Self-test: reading substitutions in an antibody that targets ThiS

The target is the sulfur carrier protein ThiS from a Deltaproteobacteria bacterium: MTIRVRLNGVERTFEDGTTVAAMLERLGRSPRWAAVERNRQVVPRAEFDRVTLEDGDVLEVVQLVGGG
The starting antibody Fv, with H: for the heavy chain and L: for the light chain, each numbered sequentially as shown: VH: QVQLVQSGGEVKKPGASVKVSCKASGYSFRYLMISWVRQAPGQGLEWMGWILGHFGVTNYEQKFQGRVTMTTDTSTGTAYMELRSLTSDDTAVYYCARVMFDEEGYEFTGAMSVWGQGTTVTVSS VL: DIQLTQSPDSLAVSLGERATINCKSSQSLLSSQNQKNYLAWYQQKPGQPPKLLIYWASTRASGVPDRFSGSGSGTDFTLTISSLQAEDVAVYYCQQNYDASFTFGGGTKVDIK

A model of the two together, with the target as the first chain:
Amino acid sequence: MTIRVRLNGVERTFEDGTTVAAMLERLGRSPRWAAVERNRQVVPRAEFDRVTLEDGDVLEVVQLVGGG
Amino acid sequence: QVQLVQSGGEVKKPGASVKVSCKASGYSFRYLMISWVRQAPGQGLEWMGWILGHFGVTNYEQKFQGRVTMTTDTSTGTAYMELRSLTSDDTAVYYCARVMFDEEGYEFTGAMSVWGQGTTVTVSS
Amino acid sequence: DIQLTQSPDSLAVSLGERATINCKSSQSLLSSQNQKNYLAWYQQKPGQPPKLLIYWASTRASGVPDRFSGSGSGTDFTLTISSLQAEDVAVYYCQQNYDASFTFGGGTKVDIK
């Protein structure tokens, strides 16, 4: 099943059960140099592997480097 | 409109610490990313590190690891850089600068768009 | 760390003539994700903080005169001042932000001939 989220103002789809870490990997983002806010709450980097996306989530992902 | 105002110059003895402040005006502190850059007399620019306080993320240049601490106070809109165990080699002008994102705030540029006026730190015995 | 080498160390250019400053990176600054080069250029006049001129290698910052242009990709970058003005006497720095640990070039001093 897929879920729909709003990521940086744009609708995106992911598989149900996708973690923040898996989302970042799909986006080609380094977990070390990415910052994530889910529904206006900071997701600590240590929780990227545990926090799953939910249908209707509003996500802001900030990349802190230009490269990979 | 966006401005960074730094604390005044300081004279320190070797072994002391210095803490420089950088007050931002016209900023949203959710995405205020501050870089610290210093410049020794007659020399080029040297990056020290940056902080994105909203997310609790810092990155320090390796030579300063263990001696520098960068923090923010969101209630006052102020960033701080503390440098410990000073030597005469730390004599420099210290700048804070805002690291820019695009107009929407999502796309990283990494460029330093707004600079403070600089804080002169002199380390002498 | 990514090393940036600027050349020349200094140059003198007649008013109204073109000034060209080079910056070479020890590794590519081109992002495969968005095809942008993460290189910026700054101007610093005596007694003043640096001022941003160019980011993403070729994008002029707001309020920067169009005589300033940036070009290049990967490892080789150029700042061009198409018609040097008296107020352009300064030291110019390139800076990479491809990596989390930013670095600056050594600077290029531009004077009027």
Structures and outcomes alike are computed, not measured: the effect of each substitution is inferred from how a structure prediction model scores the interface.

The first mutant carries H:G56R in CDR-H2 with H:E107S and H:F108Y in CDR-H3. One substitution adds a positive charge, one removes a negative charge, and one gives an aromatic ring a hydroxyl. How does it compare with the starting sequence?

Result: The mutant ranks better and becomes the parent sequence. H:Gly56 and H:Glu107 have no steady target contact; H:Arg56 now lightly touches target Val42 and Pro44, and H:Ser107 packs against target Gln63. H:Phe108 lies on target Gln63 through Gly66, whereas H:Tyr108 packs on Val62 and Leu64 and pairs backbone to backbone with Gln63. H:Arg30 also adds a salt bridge to target Glu60. Losing an acid near the target's Glu37 and Glu60 may help, but the three substitutions aren't separated.

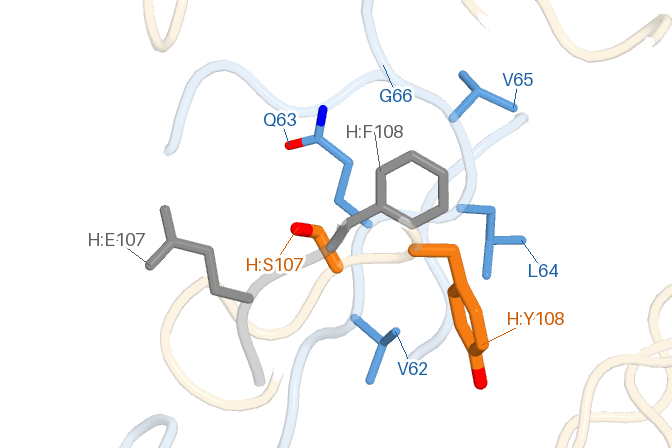
H:F108Y and H:E107S in close-up, with the old side chains gray, the new ones orange and target residues Val62, Gln63, Leu64, Val65 and Gly66 blue. These views use one predicted model apiece and draw its polar contacts as dashes; the discussion ignores those that don't recur across predictions.

Next, the parent sequence takes H:M33I in CDR-H1, H:F101W in CDR-H3 and L:A100F in CDR-L3. All three new side chains are hydrophobic, and two are larger than the old ones. What happens to the modelled interface?

Result: It deteriorates badly, and the parent sequence stays. H:Ile33 touches target Leu64 as lightly as H:Met33 does, and H:Trp101 still packs on target Val62. The clearest local change is at L:100, where alanine rests on target Trp33 but phenylalanine spreads over Trp33, Leu64, Val65 and Gly66. The whole pose shifts, possibly because the large ring doesn't fit where a small methyl group does.

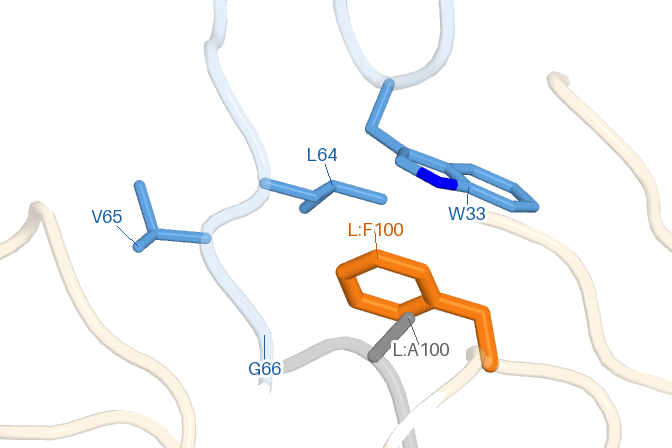
L:A100F in close-up, with target residues Trp33, Leu64, Val65 and Gly66.

Now consider H:F101L and H:Y106S in CDR-H3, together with L:S31M in CDR-L1. Two aromatic rings go, and a small polar side chain becomes a longer, apolar one. Is this mutant predicted to be helpful, harmless or harmful?

Result: It is predicted to be harmful, so the parent sequence is kept. H:Tyr106 packs on target Asn8 and Glu60; H:Ser106 keeps only the backbone pairing with Gln63. H:Leu101 has just a slight contact with target Val62, where phenylalanine packs firmly. L:Ser31 hydrogen-bonds to the backbone of target Gly66, while L:Met31 packs on Gly67 instead. The lost aromatic surface is a likely contributor, though the salt bridge from H:Arg30 to target Glu60 disappears as well.

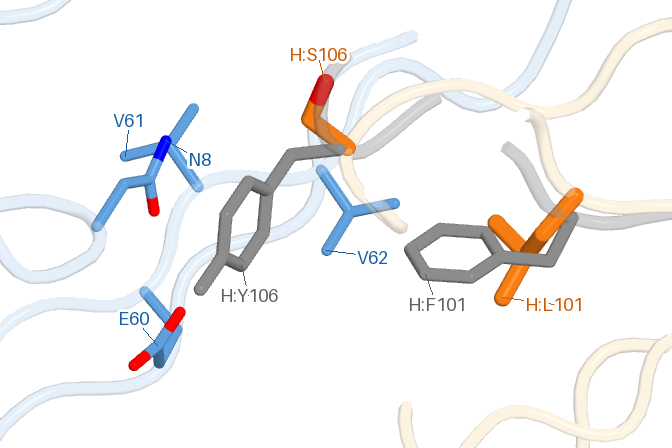
H:Y106S and H:F101L in close-up, with target residues Asn8, Glu60, Val61 and Val62.

The same parent sequence next receives H:E103D and H:Y106P in CDR-H3 and L:Q33L in CDR-L1. The acid at H:103 becomes shorter, a tyrosine becomes a proline, and a polar side chain becomes greasy. Does predicted affinity rise or fall?

Result: Predicted affinity decreases, and nothing is carried forward. Position H:103 has no steady target contact with either acid. H:Pro106 still packs on target Asn8 but loses Glu60 and the backbone pairing with Gln63. L:Gln33 hydrogen-bonds to the backbone of target Gly28; L:Leu33 only grazes Gly28, Arg29 and Gly67. A small, rigid proline probably can't stand in for tyrosine's broad ring, although the light-chain change may also matter.

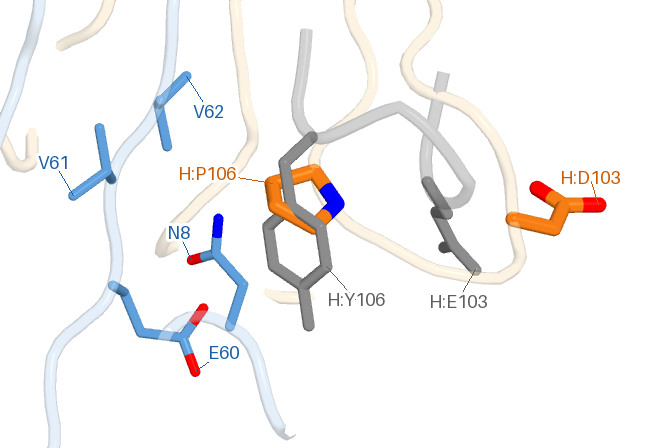
H:Y106P and H:E103D in close-up, with target residues Asn8, Glu60, Val61 and Val62.

Three tyrosines change together in the next mutant: H:Y31H in CDR-H1, and H:Y106H and H:Y108V in CDR-H3. How much does the parent sequence depend on them?

Result: The mutant ranks about the same, so the parent sequence stands. H:Tyr31 loses its hydrogen bond to target Glu60 on becoming histidine. H:His106 still packs on target Asn8 and keeps the backbone pairing with Gln63, though not the packing on Glu60. H:Val108 also keeps its backbone pairing with Gln63 and its packing on Leu64, giving up Val62. The retained contacts may explain the small net effect: histidine is still aromatic and valine still apolar.

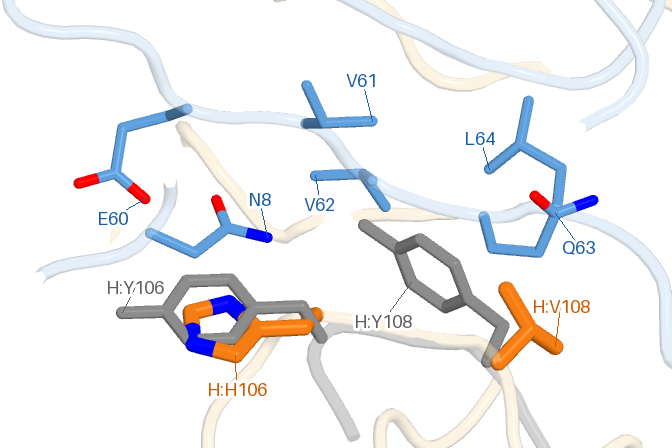
H:Y106H and H:Y108V in close-up, with target residues Asn8, Glu60, Val61, Val62, Gln63 and Leu64.

What if H:Y106Q in CDR-H3 is combined with L:Q33L in CDR-L1 and L:A100E in CDR-L3? The ring at H:106 becomes a flexible polar chain, and L:100 gains a negative charge.

Result: The modelled interaction gets much weaker, and the parent sequence remains. H:Gln106 only brushes target Asn8 and Arg29, losing both the packing on Glu60 and the backbone pairing with Gln63. L:Leu33 makes slight contacts with Gly28, Gly66 and Gly67. L:Ala100 packs on target Trp33, but L:Glu100 has only a loose contact there and with Val65. A charged group is probably a poor partner for this largely hydrophobic surface, but the drop belongs to all three substitutions.

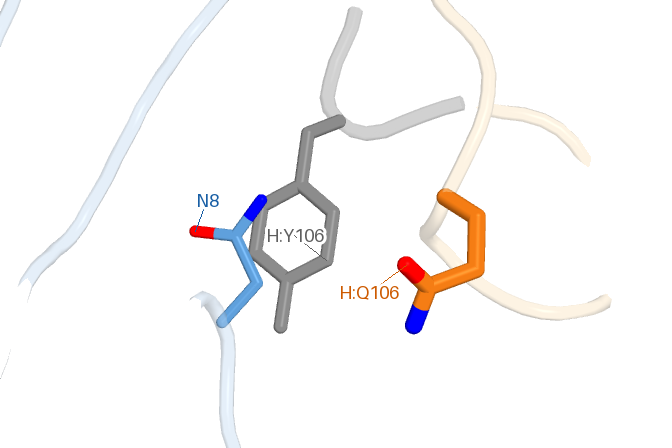
H:Y106Q in close-up with target residue Asn8, the old binder laid onto the new pose.

H:Y106Q returns, this time with H:S107E beside it in CDR-H3 and L:Q33G in CDR-L1. The glutamate restores the starting residue at H:107, and the glycine removes a side chain altogether. Better or worse than the parent sequence?

Result: It ranks worse and is set aside. H:Gln106 now has only a weak contact with target Glu60. H:Ser107 packs on target Gln63, but H:Glu107 has no steady contact, and neither does L:Gly33. H:Tyr108 also loses its packing on Val62 and its backbone pairing with Gln63, moving towards Val65. A negative charge so near target Glu60 may be unfavorable, yet the loss of tyrosine at H:106 could be equally important.

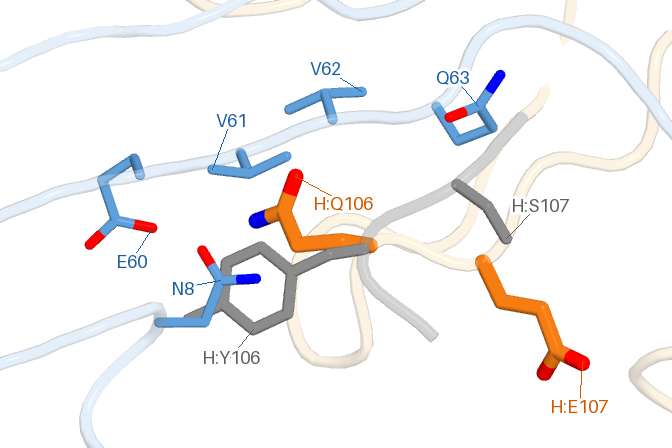
H:Y106Q and H:S107E in close-up, with target residues Asn8, Glu60, Val61, Val62 and Gln63.

A gentler change at the same position comes next: H:Y106F removes only a hydroxyl. With it come L:Y38W in CDR-L1 and L:Y98K in CDR-L3. Does the modelled interface improve?

Result: No, it deteriorates, and the parent sequence is retained. H:Phe106 keeps every listed contact of the tyrosine, with target Asn8, Glu60 and Gln63. L:Trp38 packs on Gly66 as L:Tyr38 does, and adds Val65. L:Tyr98 packs on Gly67 and pairs through its backbone with Gly67 and Gly68; L:Lys98 keeps only the pairing with Gly67. Replacing a flat ring with a charged chain is the most visible loss, but the contacts don't settle which substitution is to blame.

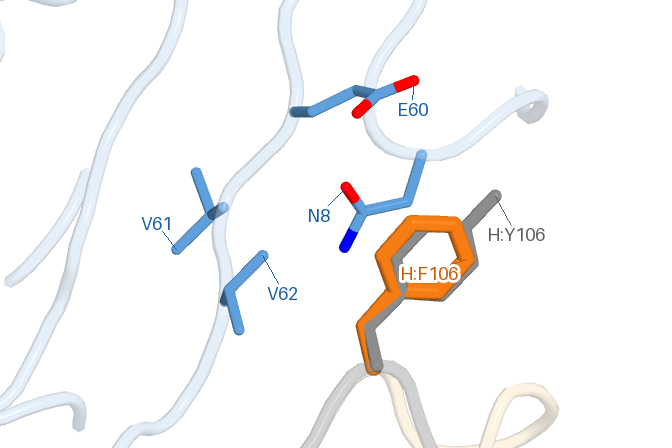
H:Y106F in close-up, with target residues Asn8, Glu60, Val61 and Val62.

Two bulky CDR-H2 residues change in the next mutant, H:W50R and H:F55M, along with L:S31E in CDR-L1. How does the parent sequence respond?

Result: It does far better without them; the mutant is predicted to be strongly harmful. H:Trp50 packs on target Trp33 and Leu64, while H:Arg50 offers only a hydrogen bond to the backbone of Leu64. H:Met55 still touches plenty, including target Ala35 and Val42, but loses Val62. L:Glu31 exchanges the bond to Gly66 for one to the backbone of Gly68 and packs on Gly67. Charge is probably a poor substitute for tryptophan's apolar surface, though three changes share the result.

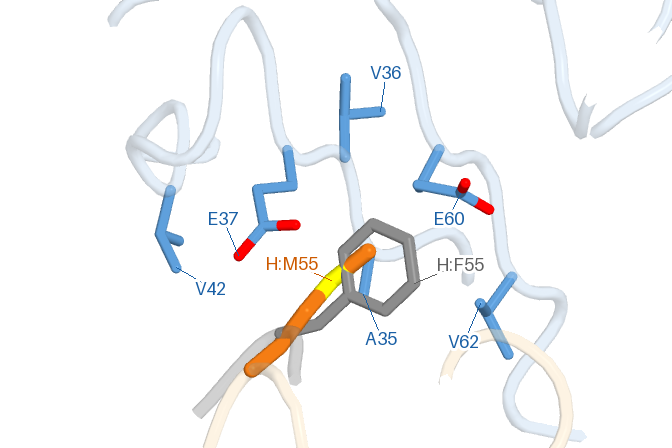
H:F55M in close-up with target residues Ala35, Val36, Glu37, Val42, Glu60 and Val62, the old binder laid onto the new pose.

Now try H:S107T in CDR-H3, L:S31Q in CDR-L1 and L:Y98W in CDR-L3. Each new residue resembles the old one: two remain polar and uncharged, and one remains aromatic. Does that similarity matter?

Result: Predicted affinity is essentially unchanged, and the parent sequence carries on. H:Thr107 hydrogen-bonds to the backbone of target Gln63, where serine packs on that residue. L:Gln31 keeps the side-chain bond to the backbone of Gly66. L:Trp98 keeps both backbone pairings and packs on Gly67 and Gly68. The hydrogen bond from L:Gln33 to Gly28 is lost. Preserved chemistry is a plausible reason for the level result.

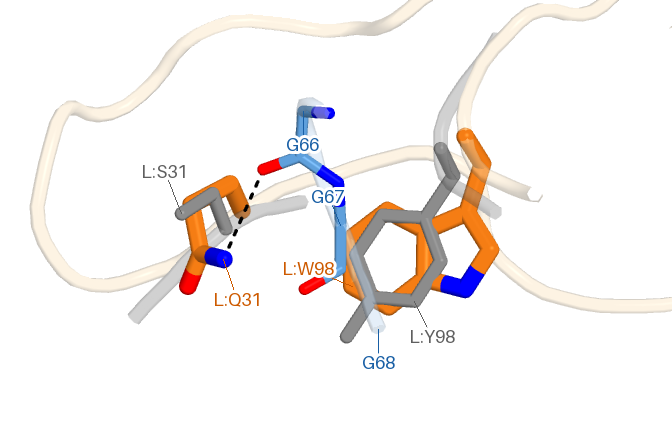
L:Y98W and L:S31Q in close-up, with target residues Gly66, Gly67 and Gly68.

H:V57A and H:T58K in CDR-H2 are joined by L:F102P in CDR-L3. The valine packs on target Leu64; the other two positions have no steady contact. Where does this leave the mutant?

Result: It ranks better, and all three substitutions enter the parent sequence. The contacts don't explain the gain. H:Ala57 merely grazes Leu64, a loss if anything, while H:Lys58 and L:Pro102 have no steady contact with the target. The benefit belongs to the set, with its source left open.

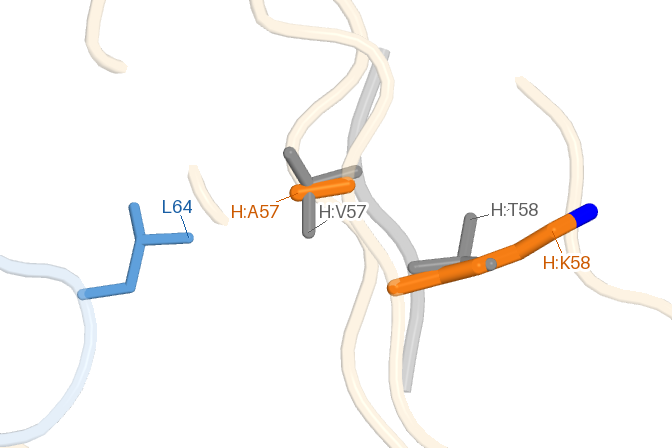
H:V57A and H:T58K in close-up, with target residue Leu64.

The new parent sequence is tested with H:Y31Q in CDR-H1, H:Y108K in CDR-H3 and L:Y38F in CDR-L1. Which contacts survive?

Result: Few of the heavy-chain ones do, and the mutant ranks far worse, leaving the parent sequence in place. H:Tyr31 packs on and hydrogen-bonds to target Glu60; H:Gln31 scarcely reaches it. H:Lys108 loses all steady contact, including the packing on Val62 and Leu64 and the backbone pairing with Gln63. L:Phe38 still packs on Gly66. Lysine's charge likely suits the apolar patch at H:108 poorly, though the salt bridge from H:Arg30 to Glu60 is lost too.

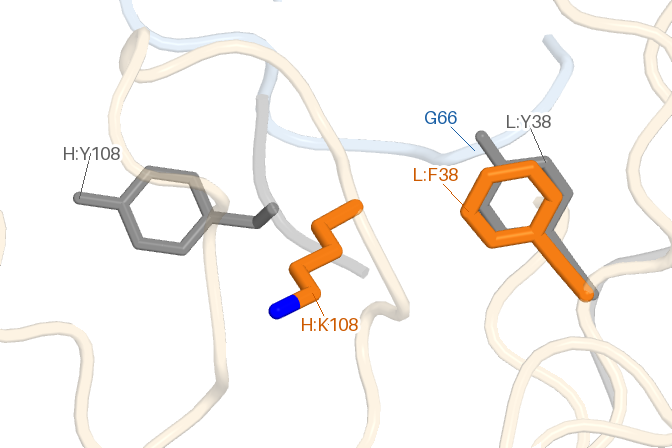
H:Y108K and L:Y38F in close-up with target residue Gly66, the old binder laid onto the new pose.

L:Q33L reappears in CDR-L1, now with H:S28N in CDR-H1 and H:S107V in CDR-H3. Is the combination costly?

Result: It is predicted to be harmless but brings no gain, so the parent sequence is unchanged. H:Asn28 makes no steady contact, like the serine before it. H:Val107 still packs on target Gln63, and L:Leu33 packs there too, in place of the hydrogen bond to the backbone of Gly28. H:Trp50 loses its packing on Leu64. The new contacts with Gln63 may offset what is lost.

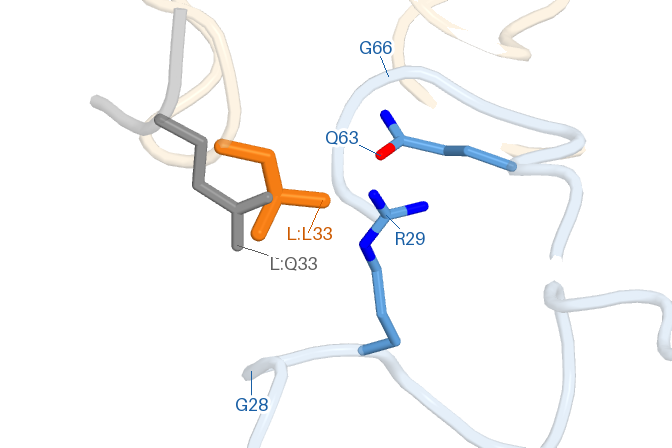
L:Q33L in close-up, with target residues Gly28, Arg29, Gln63 and Gly66.

L:A100F also returns in CDR-L3, with H:L52F in CDR-H2 and L:Y38I in CDR-L1. Can the parent sequence absorb a larger ring on each chain and the loss of one tyrosine?

Result: The modelled interface deteriorates severely, and the parent sequence holds. The model no longer places the antibody on the target with any confidence, so there are no new contacts to interpret. In the parent sequence, H:Leu52 touches target Leu64 slightly, L:Tyr38 packs on Gly66 and L:Ala100 packs on Trp33. Crowding from added bulk is one possible cause, but it can't be assigned to a single position.

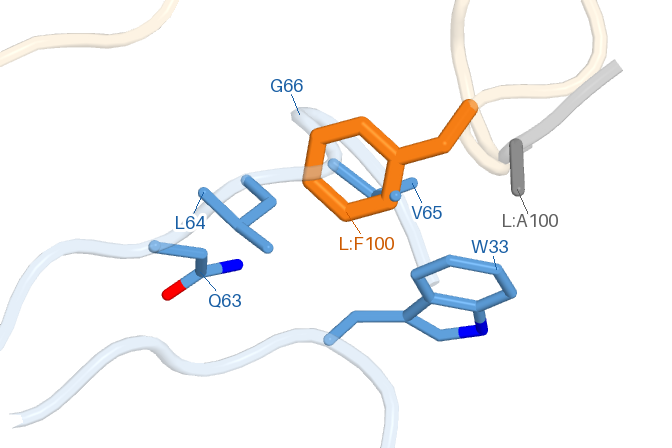
L:A100F in close-up with target residues Trp33, Gln63, Leu64, Val65 and Gly66, the variant laid onto the earlier design's pose.

Next come H:F55I and H:R56L, neighbors in CDR-H2, with L:Y38Q in CDR-L1. Isoleucine and leucine are apolar, but one replaces a ring and the other a charge. What is the effect?

Result: The mutant ranks far worse and isn't adopted. H:Phe55 packs on target Ala35 and Val62; H:Ile55 keeps Ala35 and gains Val42 and Leu64, but loses Val62. H:Arg56 packs on Val42, whereas H:Leu56 has no steady contact. L:Gln38 still packs on Gly66. Isoleucine may fill the space less well than the flat phenylalanine ring, but the size of the fall is more than these contacts can explain.

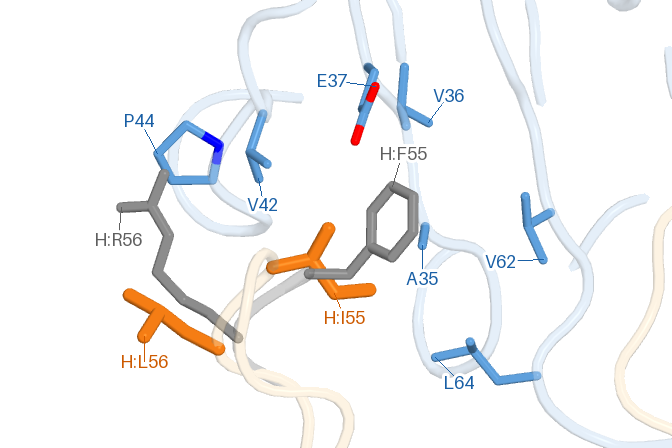
H:F55I and H:R56L in close-up, with target residues Ala35, Val36, Glu37, Val42, Pro44, Val62 and Leu64.

H:R30I in CDR-H1 removes a positive charge, H:Y106Q in CDR-H3 removes a ring, and L:A100S in CDR-L3 is a small change from alanine. What does the model make of the trio?

Result: The modelled interaction becomes far weaker, and the parent sequence is kept. H:Arg30 forms salt bridges with target Glu37 and Glu60; H:Ile30 has only a faint contact with Glu37. H:Gln106 loses its firm packing on Asn8 and Glu60 and the backbone pairing with Gln63. L:Ser100 still packs on Trp33. An apolar side chain can't balance two acids, which probably contributes, alongside the loss at H:106.

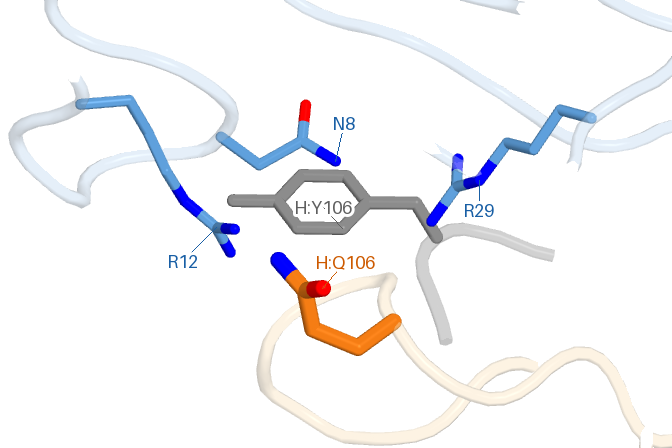
H:Y106Q in close-up with target residues Asn8, Arg12 and Arg29, the old binder laid onto the new pose.

Consider H:F29Y in CDR-H1, H:S113D in CDR-H3 and L:S31N in CDR-L1. Neither heavy-chain position has steady contact with the target, and the light-chain serine only skims Gly66 and Gly67. Does the mutant move the ranking?

Result: Yes, predicted affinity increases, and the three substitutions join the parent sequence. H:Tyr29 and H:Asp113 still make no steady contact. L:Asn31 gains a side-chain hydrogen bond to the backbone of target Gly66, while L:Gln33 loses its bond to Gly28. Asparagine's longer polar side chain may reach the glycine more readily than serine's, but the heavy-chain changes could contribute indirectly.

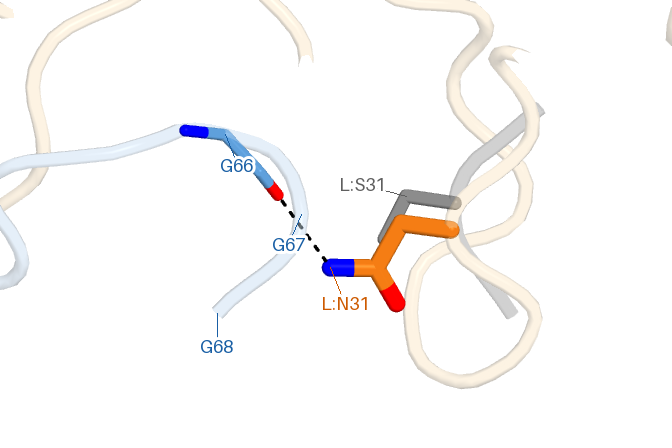
L:S31N in close-up, with target residues Gly66, Gly67 and Gly68.

With that parent sequence, H:R30N in CDR-H1 is combined with H:S107L in CDR-H3 and L:Y38Q in CDR-L1. Asparagine is polar but uncharged. Is polarity enough at H:30?

Result: Apparently not: the mutant ranks far worse, and the parent sequence stays as it is. H:Asn30 has no steady contact, so both salt bridges, to target Glu37 and Glu60, are gone. H:Leu107 loses the packing on Gln63, and H:Tyr31 loses its contacts with Glu60. L:Gln38 still packs on Gly66. The missing positive charge is a likely reason, though H:107 changes as well.

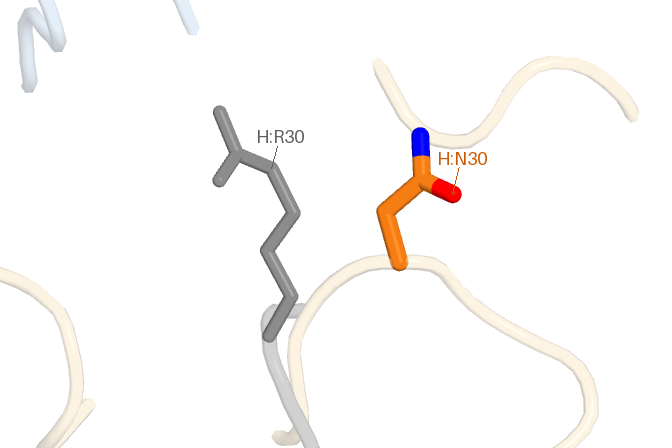
H:R30N in close-up, the old binder laid onto the new pose, with no target residue close enough to be drawn.

The best-ranked sequence overall is the parent sequence left after that comparison, predicted to be far better than the starting antibody: VH: QVQLVQSGGEVKKPGASVKVSCKASGYSYRYLMISWVRQAPGQGLEWMGWILGHFRAKNYEQKFQGRVTMTTDTSTGTAYMELRSLTSDDTAVYYCARVMFDEEGYSYTGAMDVWGQGTTVTVSS VL: DIQLTQSPDSLAVSLGERATINCKSSQSLLNSQNQKNYLAWYQQKPGQPPKLLIYWASTRASGVPDRFSGSGSGTDFTLTISSLQAEDVAVYYCQQNYDASPTFGGGTKVDIK

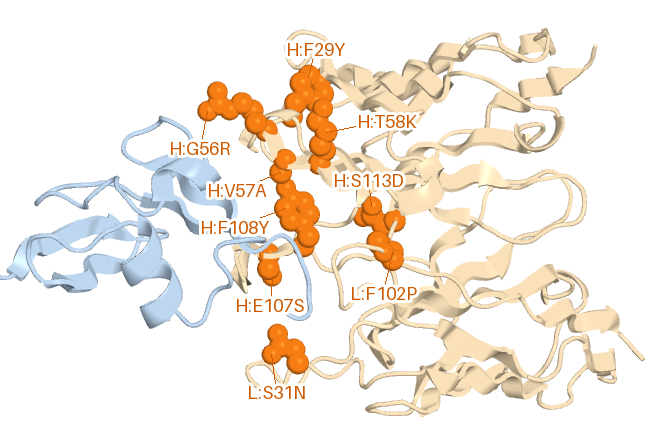
The whole final complex, with the target pale blue, the binder pale orange and the side chains that differ from the start as orange spheres.

What does this target want from a binder? The predictions favor a positive charge at H:30, facing target Glu37 and Glu60; both uncharged replacements appear in mutants that fall far. They also favor broad, apolar surface in CDR-H2: tryptophan at H:50 against Trp33 and Leu64, and phenylalanine at H:55 against Ala35 and Val62. Arginine at H:56 adds contact with Val42.

In CDR-H3, an aromatic residue at H:106 looks safest. Serine, proline and glutamine all lose contacts in weaker mutants, while histidine appears in one that holds level; phenylalanine keeps the contacts, but its mutant still ranks worse. H:108 suits tyrosine and seems to accept valine, but not lysine. At H:107, small uncharged residues such as serine, threonine or valine look suitable, and glutamate is best avoided. Phenylalanine at H:101 keeps good contact with Val62.

On the light chain, the glycine-rich end of the target favors a short polar side chain at L:31 and an aromatic one at L:98. L:100 should probably stay small beside Trp33, since phenylalanine and glutamate occur only in mutants that drop sharply. L:33 appears flexible, and L:38 remains unresolved because its replacements always come with other changes. Since substitutions arrive in threes, these are leanings rather than proofs, and two of the gains include residues that never touch the target.